A largely nonpolar site interrupted by charged groups poses an awkward chemical problem. Covering hydrocarbon releases ordered water, but any charge or backbone amide buried along the way needs a new partner. Here a nanobody (VHH) faced such a site, built from helices and loops, on 3-hydroxyacyl-(acyl carrier protein) dehydratase.

Target sequence: MSMLSADHYLPHESPMVLLDKVLSVTEETALCSVVVSENGVLAPFLNARGALPAWYALELIAQTVGVWSGWHGAQSGEPPQVGMLLGGRALKCSVPEFAAGSELFISVSMVLRDEKLASFEGVICIKQEKDNLQVAKGRLNTYQPDKDELIKLTQGKQE

Starting nanobody: QVQLQESGGGLVQAGGSLRLSCAASGGIDDTYPMAWFRQAPGKAREFAAGIRLLSGLTDYEDSVKGRFTISRDNAKNTMYLQMNSLKPEDTAVYYCAATQLVIFGKRISAEYVSYWGKGTQVTVSS

Modelled complex:
């Protein structure tokens, strides 16, 4: 298995990517992973203990939804999609931070789709000897505007 | 109606510091990515620093990284830009920006900004 990304020094080329690997994408799901390490993509966001504060969990979930969307778009030849984040609600974390050295597995599952609206449930697990430990869960609601809506959202502010 | 009101600009000597504030009102909530853009005379408005309010993820243009710090006070619905070690090249009008539009993993682009403030002038003398 090969790494999908190793970009660690070029923040302006990939300044906001918080994921290491894309492990799978299906019709309604995606699974990604990232290691909590001062030598990886999370390095700028670690606290003094080398841990990732748990409130970053929603961004990890959101970027995994972005991977799902981007992968499906690429399969049909679509350009990169601009979306709206309508709400990142119900985030529950069982820990205040993800410890240094942890490998986080972020899975998202589409639980609702209605035209341009989608709702995803996201779960973050840490691999343990016997079982995976769920450490965060959240819900992300998205809206995919069409071209006319994008114009109104960005160009109508000049009036 | 959404309003963004900048303050804190002014004239400062090179090496000095300023703190910009952007007070948000009219329905901006924690789902809005926000950013500071700046425009030097005769140049395009360019990204300086951004923050995703819900996640707190921050992003900085290379030329300001290490000198500028973006932050937010959710209770006051106010975003800040702490600017240290200022250089004459930082001279610009600084604009607060907010958007509901994202491409995950990408920097906020000016073309996708939904709301702009009126701007505050920062002048750094040599």
């Amino acid at each position: 298995m090969s790494m999908l990304s190793a970009d660690h020094y070029l923040p302006h080329e990939s300044p906001m990517v918080l994921l290491d690997k894309v492990l799978s994408v299906t019709e309604e799901t995606a699974l990604c992973s990232v290691v909590v390490s001062e030598n990886g993509v999370l390095a700028p966001f670690l606290n003094a203990r080398g841990a990732l504060p748990a409130w970053y969990a929603l961004e990890l979930i959101a970027q995994t939804v972005g991977v799902w969307s981007g992968w499906h778009g690429a399969q049909s030849g679509e350009p990169p999609q601009v979306g709206m984040l309508l709400g990142g609600r119900a985030l529950k974390c069982s820990v205040p931070e993800f410890a240094a050295g942890s490998e986080l597995f972020i899975s998202v599952s589409m639980v609702l789709r209605d035209e341009k609206l989608a709702s995803f449930e996201g779960v973050i697990c840490i691999k343990q000897e016997k079982d995976n430990l769920q450490v965060a869960k959240g819900r992300l609601n998205t809206y995919q505007p069409d071209k006319d809506e994008l114009i109104k959202l960005t160009q109508g502010k000049q009036e | 109606q959404v309003q963004l009101q900048e303050s804190g600009g002014g004239l400062v000597q090179a090496g000095g510091s300023l703190r910009l504030s952007c007070a948000a009102s009219g329905g901006i909530d924690d789902t809005y990515p926000m950013a500071w853009f700046r425009q030097a005379p005769g140049k395009a408005r360019e990204f300086a620093a951004g923050i995703r309010l819900l996640s707190g993820l921050t992003d900085y243009e290379d030329s300001v990284k290490g000198r500028f710090t973006i932050s937010r006070d959710n209770a006051k619905n106010t975003m800040y830009l702490q600017m240290n070690s200022l250089k004459p090249e930082d001279t610009a009008v600084y604009y607060c920006a907010a958007t509901q539009l994202v491409i995950f993993g990408k920097r906020i682009s000016a073309e996708y900004v939904s709301y702009w403030g009126k701007g505050t002038q920062v002048t750094v003398s040599s």

All structures were computed, and each outcome came from comparing predicted interfaces, with nothing measured. Residues are numbered sequentially along each chain, without an antibody numbering scheme. Every change was made in the binder, on the best design so far.

## Mutant 1: I103L

Ile103, in the binder's CDR3, rested against the target's Val82. When it underwent I103L, the complex was predicted to form less readily. No reliable binding geometry emerged, and isoleucine stayed. Leucine is the same size but branches one carbon farther from the backbone, so shape probably mattered.

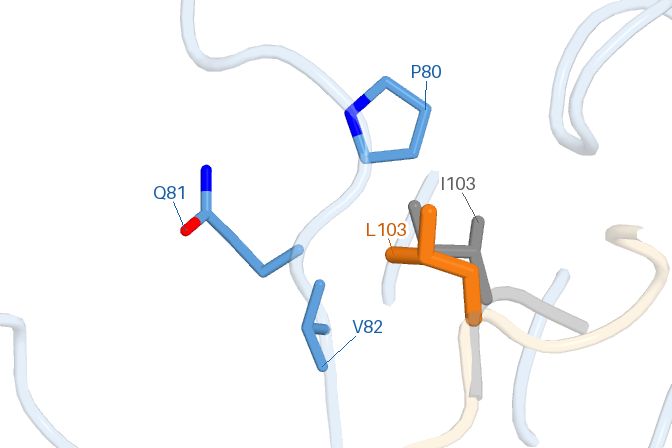
I103L beside target Pro80, Gln81 and Val82, with the old side chain gray, the new one orange and target residues blue. The close-ups each come from a single predicted structure, whose polar contacts are dashed; the text counts only contacts that most of the models share.

## Mutant 2: L101T and E111K

In CDR3, Leu101 nestled among the target's Val82, Met84, Leu150 and Leu153, while Glu111 only grazed its Thr154. When L101T and E111K were modeled, the complex was greatly destabilized. The binder could not be placed with confidence. A shorter, polar threonine would fill that greasy patch poorly, although the charge reversal may have contributed.

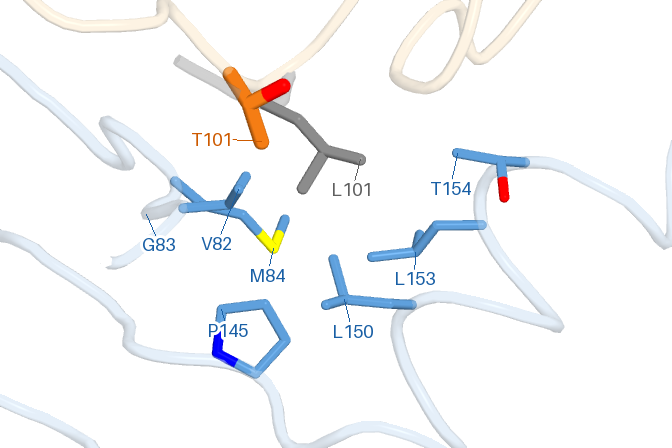
L101T, laid onto the earlier design's pose, with target Val82, Met84, Leu150 and Leu153.

## Mutant 3: V102M

Val102 of CDR3 formed a backbone-to-backbone hydrogen bond with the target's Gly83. The predicted affinity conferred by V102M trailed that of the best design so far, and its placement was uncertain. Beta-branched residues such as valine favor an extended backbone, which flexible methionine may have held less well.

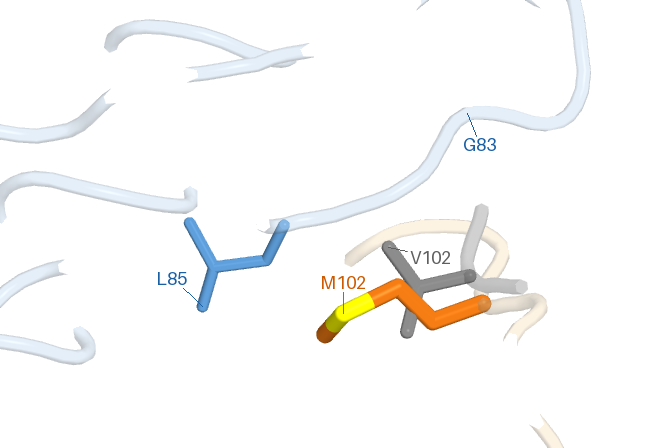
V102M near target Gly83 and Leu85.

## Mutant 4: F104I

The ring of Phe104, in CDR3, lay against Ala62 and Gly66 of a target helix. Upon F104I, the modeled complex formed about as readily. Isoleucine touched the target's Ala62 and Gln63, and binder Val102 picked up target Leu85. An aromatic ring thus seemed dispensable, but with no advantage to the change, phenylalanine remained.

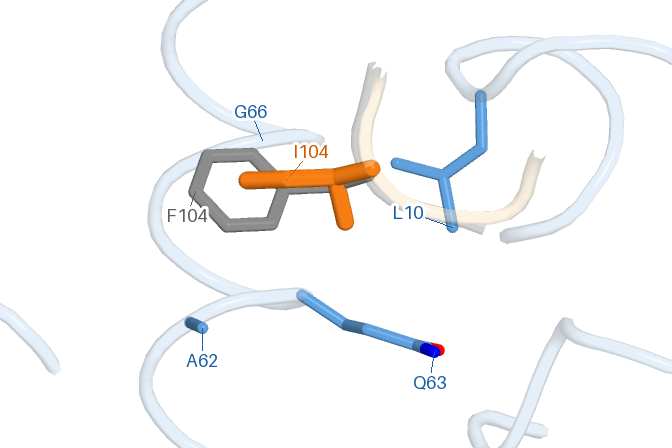
F104I with target Leu10, Ala62, Gln63 and Gly66.

## Mutant 5: D59I

D59I replaced a CDR2 aspartate that leaned on the target's Met16. With this change, predicted affinity fell sharply, and no dependable pose was found. Isoleucine might seem a natural neighbor for methionine, so the contact did not explain the loss.

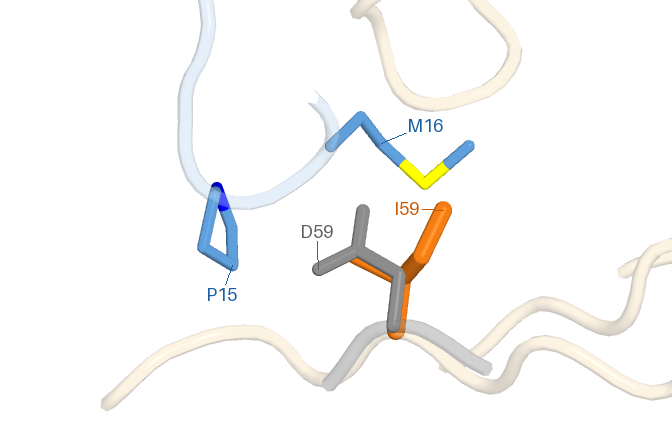
D59I beside target Pro15 and Met16.

## Mutant 6: L57K and Q100P

Leu57 of CDR2 sat among the target's Met16, Leu18, Phe45, Tyr56 and Glu59, and Gln100 of CDR3 touched its Met84. When the binder underwent L57K and Q100P, the complex was expected to form far less readily. Its arrangement was unresolved. Lysine would bring charge into mostly nonpolar surroundings, and proline would constrain the CDR3 backbone. Either could have been responsible.

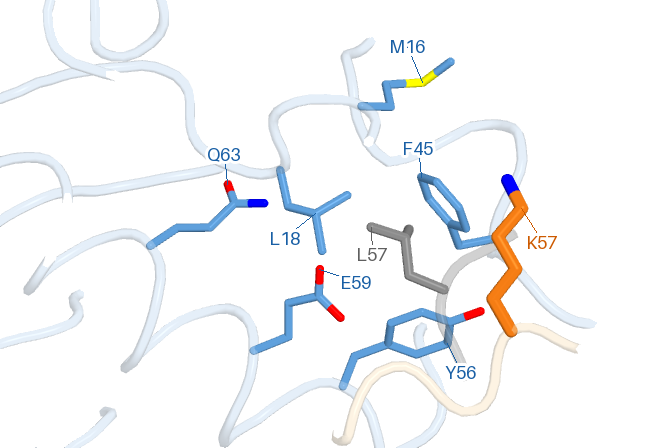
L57K with target Met16, Leu18, Phe45, Tyr56 and Glu59.

## Mutant 7: T31S, L54Y and A110P

Thr31 of CDR1 brushed the target's Leu85, Leu86, Gly87 and Arg89. Leu54 of CDR2 met its Leu58 and Gly88, while Ala110 of CDR3 had no lasting contact. When T31S, L54Y and A110P were modeled, the complex was stabilized, and this became the best design so far.

Ser31 hydrogen-bonded to target Arg89. Tyr54 lay against target Leu58, Glu59 and Leu85 and hydrogen-bonded to that glutamate. Pro110 stayed clear of the target, while binder Lys106 gained a backbone hydrogen bond to target Ser14. Tyrosine plausibly suited this mixed surface, its ring covering hydrocarbon and its hydroxyl able to satisfy a carboxylate, but the three changes could not be credited separately.

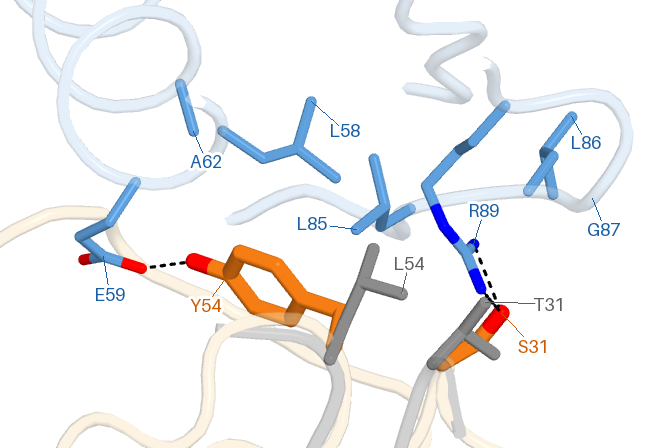
L54Y and T31S with target Leu58, Glu59, Leu85 and Arg89.

## Mutant 8: S31T and L101Q

Binder Ser31 hydrogen-bonded to the target's Arg89, and binder Leu101 contacted its Val82, Leu150 and Leu153. The computed affinity conferred by S31T and L101Q fell far short of the best design so far. No convincing pose remained. Since Thr31 had been compatible with the starting complex, suspicion fell mainly on placing a polar amide against the nonpolar patch.

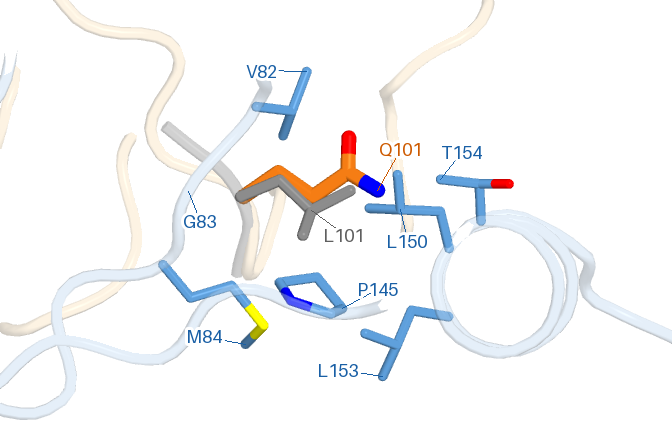
L101Q with target Val82, Met84, Leu150 and Leu153.

## Mutant 9: R52I and D59T

Both Arg52 and Asp59 of CDR2 now touched the target's Met16. Upon R52I and D59T, the predicted complex formed much less readily, and the binder's position became uncertain. Two charged side chains had given way to beta-branched ones, perhaps removing polar interactions that organized CDR2.

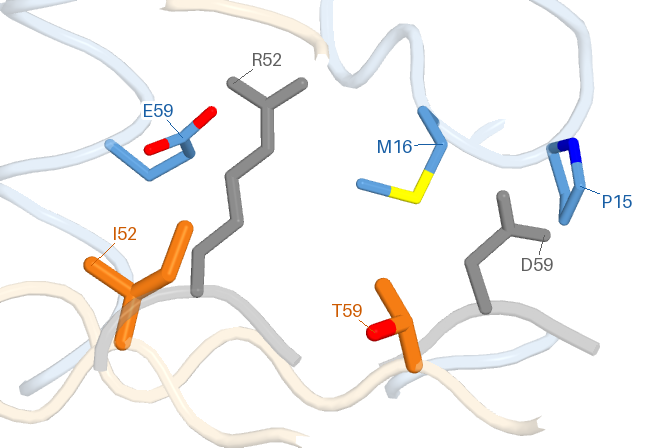
R52I and D59T near target Pro15, Met16 and Glu59.

## Mutant 10: V102I and I103V

In CDR3, Val102 shared its backbone bond with the target's Gly83 and touched Met84, while Ile103 met the target's Pro11 and Val82. Through V102I and I103V, the binder's predicted affinity rose, and both changes were carried forward.

Ile102 kept the backbone bond and now reached target Leu85 in place of Met84. Val103 retained both of its predecessor's partners, although binder Lys106 lost its bond to target Ser14. In effect one methylene had moved between neighbors, probably refining the fit while preserving beta-branching at both.

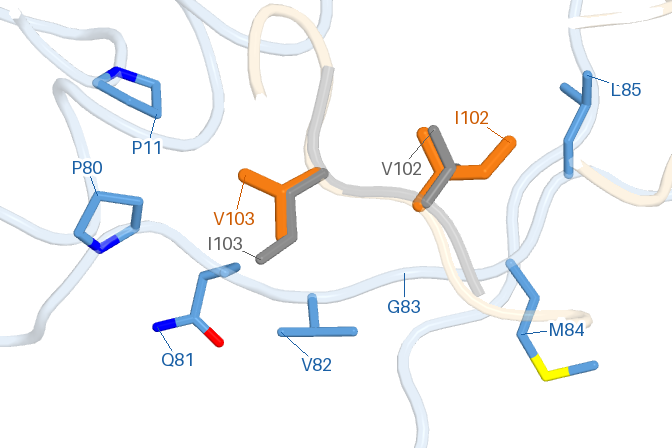
V102I and I103V with target Pro11, Val82, Gly83, Met84 and Leu85.

## Mutant 11: L57F, L101R and E111Y

Binder Leu57 occupied the target's patch around Met16, Leu18 and Phe45, Leu101 filled the one around Val82 and Leu150, and Glu111 skimmed target Thr154. When the binder underwent L57F, L101R and E111Y, the complex was predicted to form far less readily. It had no well-defined geometry. Arginine among hydrocarbons was an obvious suspect, though either new ring might also have fitted badly.

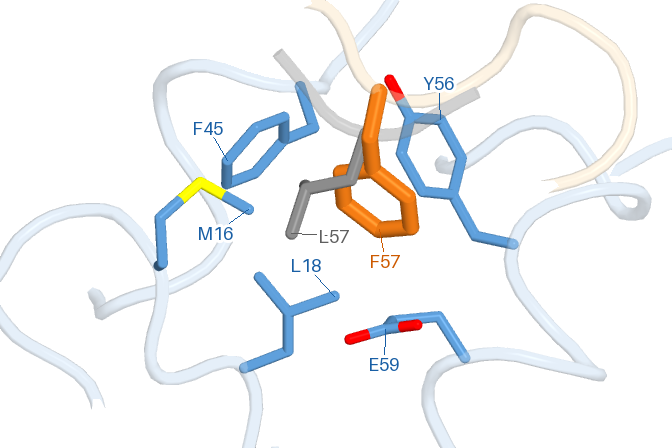
L57F with target Met16, Leu18, Phe45, Tyr56 and Glu59.

## Mutant 12: R52T

Arg52 of CDR2 rested on the target's Met16. When R52T was modeled, the complex was strongly destabilized, with no trustworthy pose. This lone change showed that the position mattered. In the starting design the arginine had formed a salt bridge with target Glu59, so its reach and charge near that acid may have counted for more than the methionine contact suggested.

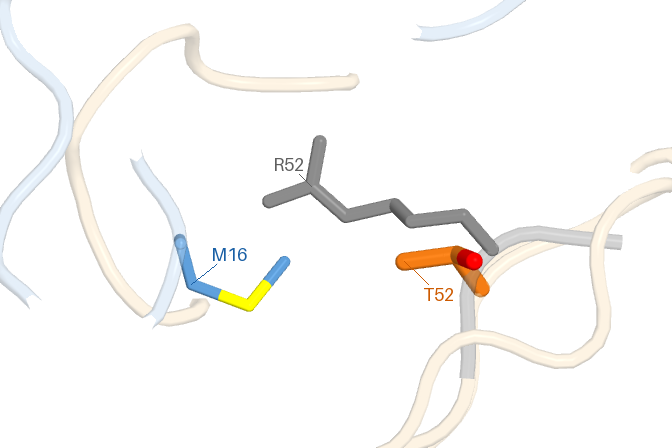
R52T beside target Met16.

## Mutant 13: Q100R and V103L

In CDR3, Gln100 touched the target's Met84, and Val103 its Pro11 and Val82. The predicted affinity conferred by Q100R and V103L lagged far behind that of the best design so far.

Arg100 added target Leu153, and binder Arg52 regained its salt bridge with target Glu59. However, Leu103 lost target Pro11, and binder Phe104 lost target Gln63. As in the first mutant, leucine may have been the wrong shape at 103, though the added charge could have shared the blame.

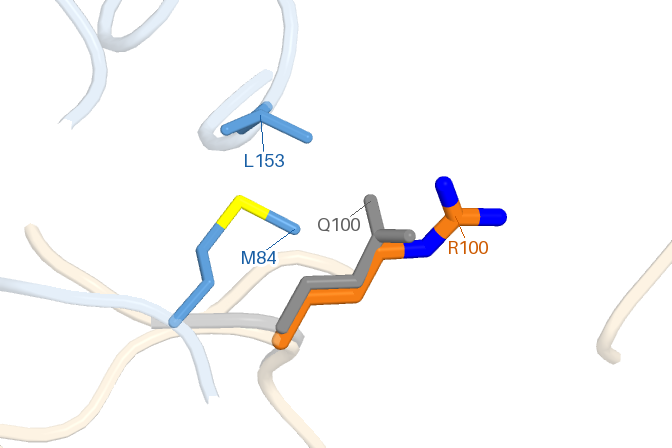
Q100R with target Met84 and Leu153.

## Mutant 14: P33A

Pro33 of CDR1 made no persistent contact with the target. Upon P33A, the modeled complex formed far more readily, and the mutant became the best design so far. Ala33 made no lasting contact either, and binder Ser31 even lost its hydrogen bond to target Arg89. The contacts therefore offered no explanation. Removing proline's ring may have let CDR1 or the neighboring loops settle more favorably.

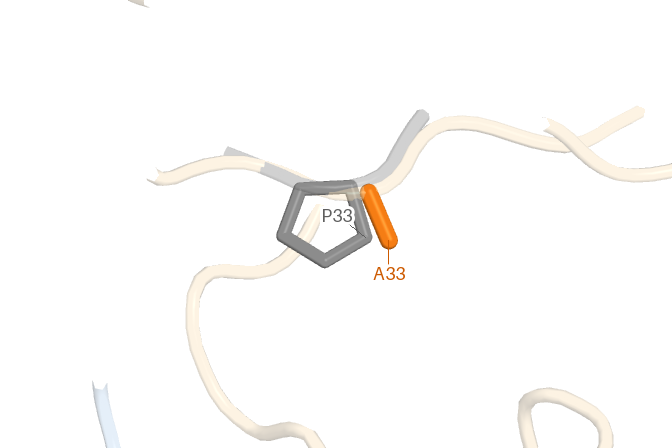
P33A, with no target residue close enough to be drawn.

## Mutant 15: V103P and K106G

In CDR3, Val103 lay against the target's Pro11 and Val82, and Lys106 also touched that proline. Through V103P and K106G, the binder's expected affinity dropped steeply.

Pro103 kept both partners, but Gly106 only brushed target His12 and Met16. Binder Phe104 lost target Gln63, while the salt bridge from binder Arg52 to target Glu59 returned. Proline restricts a backbone and glycine loosens it, so the pair may have disturbed CDR3 in addition to removing lysine's packing.

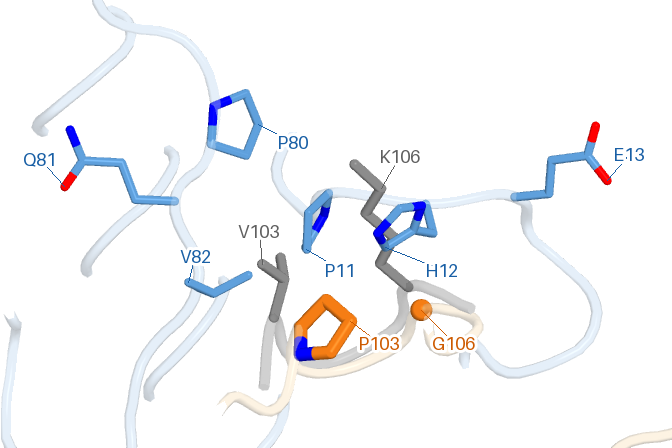
V103P and K106G with target Pro11, His12 and Val82.

## Mutant 16: S55I, I102T and V103F

Ser55 of CDR2 hydrogen-bonded to the target's Glu59. In CDR3, Ile102 paired with the backbone of target Gly83, and Val103 met target Pro11 and Val82. When the binder underwent S55I, I102T and V103F, the complex was computed to form much less readily.

Ile55 touched target Trp55, Tyr56 and Glu59 but could not replace the hydroxyl's bond. Thr102 preserved the backbone pairing, Phe103 lost target Pro11, and binder Tyr54 lost target Ala62. Binder Arg52 again bridged to target Glu59. Crowding that acid with hydrocarbon and enlarging position 103 were both plausible costs.

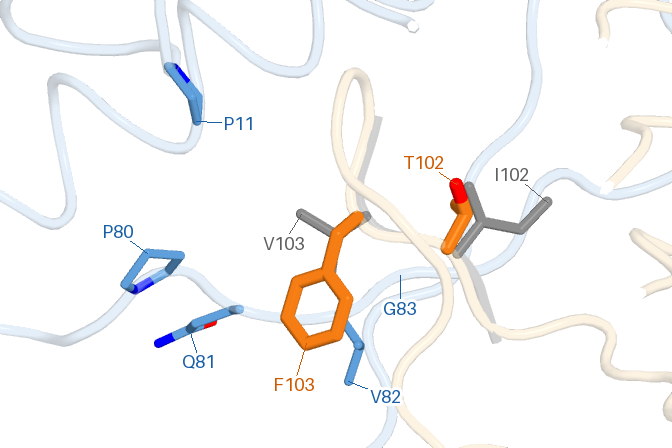
V103F and I102T with target Pro11, Val82 and Gly83.

## Mutant 17: L57F and L101G

Binder Leu57 contacted the target's Met16, Leu18, Phe45 and Glu59, and binder Leu101 its Val82, Met84, Leu150 and Leu153. When L57F and L101G were modeled, the complex was severely destabilized and could not be positioned reliably. Glycine would leave the second patch uncovered. Phenylalanine at 57 was again accompanied by loss of Leu101, so its own effect remained unknown.

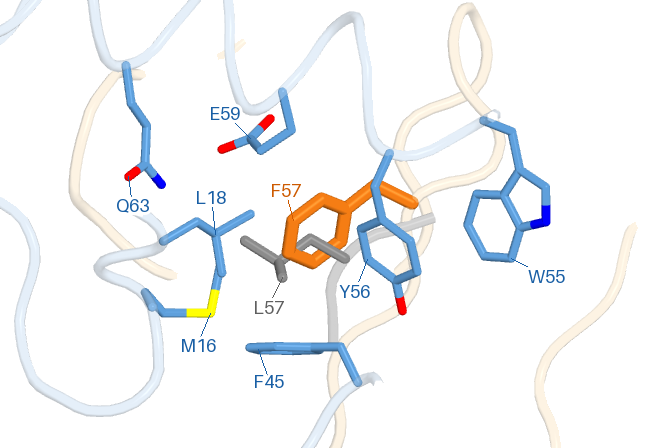
L57F with target Met16, Leu18, Phe45 and Glu59.

## Mutant 18: Q100V, G105F and Y115N

In CDR3, Gln100 touched the target's Met84, Gly105 skimmed its Met16, Val17 and Gln63, and Tyr115 grazed its Gln158. The predicted affinity conferred by Q100V, G105F and Y115N trailed that of the best design so far.

Val100 kept target Met84, and Asn115 had no steady partner. Phe105 packed broadly, reaching target Leu10, Pro11, Val17, Leu19, Gln63, Gly66 and Val67, with a backbone hydrogen bond to Ser14. Binder Ser31 bonded to target Arg89 and the Leu85 backbone, and binder Arg52 bridged to target Glu59. Yet binder Phe104 lost target Gln63, and binder Ser114 lost its bond to the target's Leu153 backbone. The new ring may have won its contacts at the expense of the loop's existing fit.

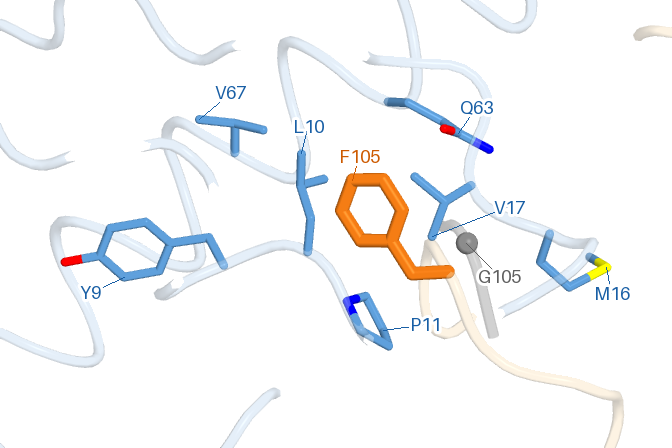
G105F with target Leu10, Pro11, Val17, Gln63 and Val67.

## What the target wanted

The overall best was mutant 14, which carried T31S, P33A, L54Y, V102I, I103V and A110P. Its interface was modeled with confidence and predicted to be far better than the starting one.

Final nanobody: QVQLQESGGGLVQAGGSLRLSCAASGGIDDSYAMAWFRQAPGKAREFAAGIRLYSGLTDYEDSVKGRFTISRDNAKNTMYLQMNSLKPEDTAVYYCAATQLIVFGKRISPEYVSYWGKGTQVTVSS

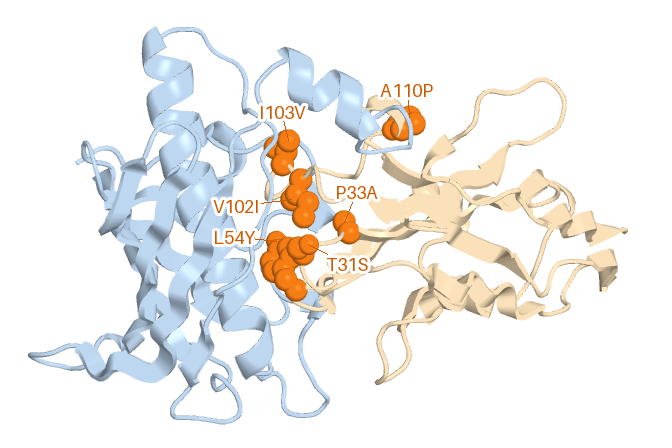
The final complex, with the target pale blue, the binder pale orange and side chains that differ from the start as orange spheres.

The predictions favored nonpolar anchors: binder Leu57 against target Met16, Leu18 and Phe45, and binder Leu101 against target Val82, Met84, Leu150 and Leu153. Every mutant that replaced either fared much worse, though always with other changes present. In CDR3 they also favored beta-branched Ile102 and Val103, the former pairing with the target's Gly83 backbone and the latter covering its Pro11 and Val82. Position 104 accepted phenylalanine or isoleucine against the helix bearing target Ala62.

Around the target's Glu59, the preferred design offered hydroxyls from Tyr54 and Ser55, and it retained Arg52 and Asp59 in CDR2. Away from the target, alanine was strongly favored over proline at binder position 33.

The predictions argued against polar or tiny residues at 101, methionine at 102, leucine at 103, threonine at 52 and isoleucine at 59. They also cautioned against chasing contacts for their own sake, since a regained salt bridge and a broadly packed ring both appeared in designs predicted to bind more weakly.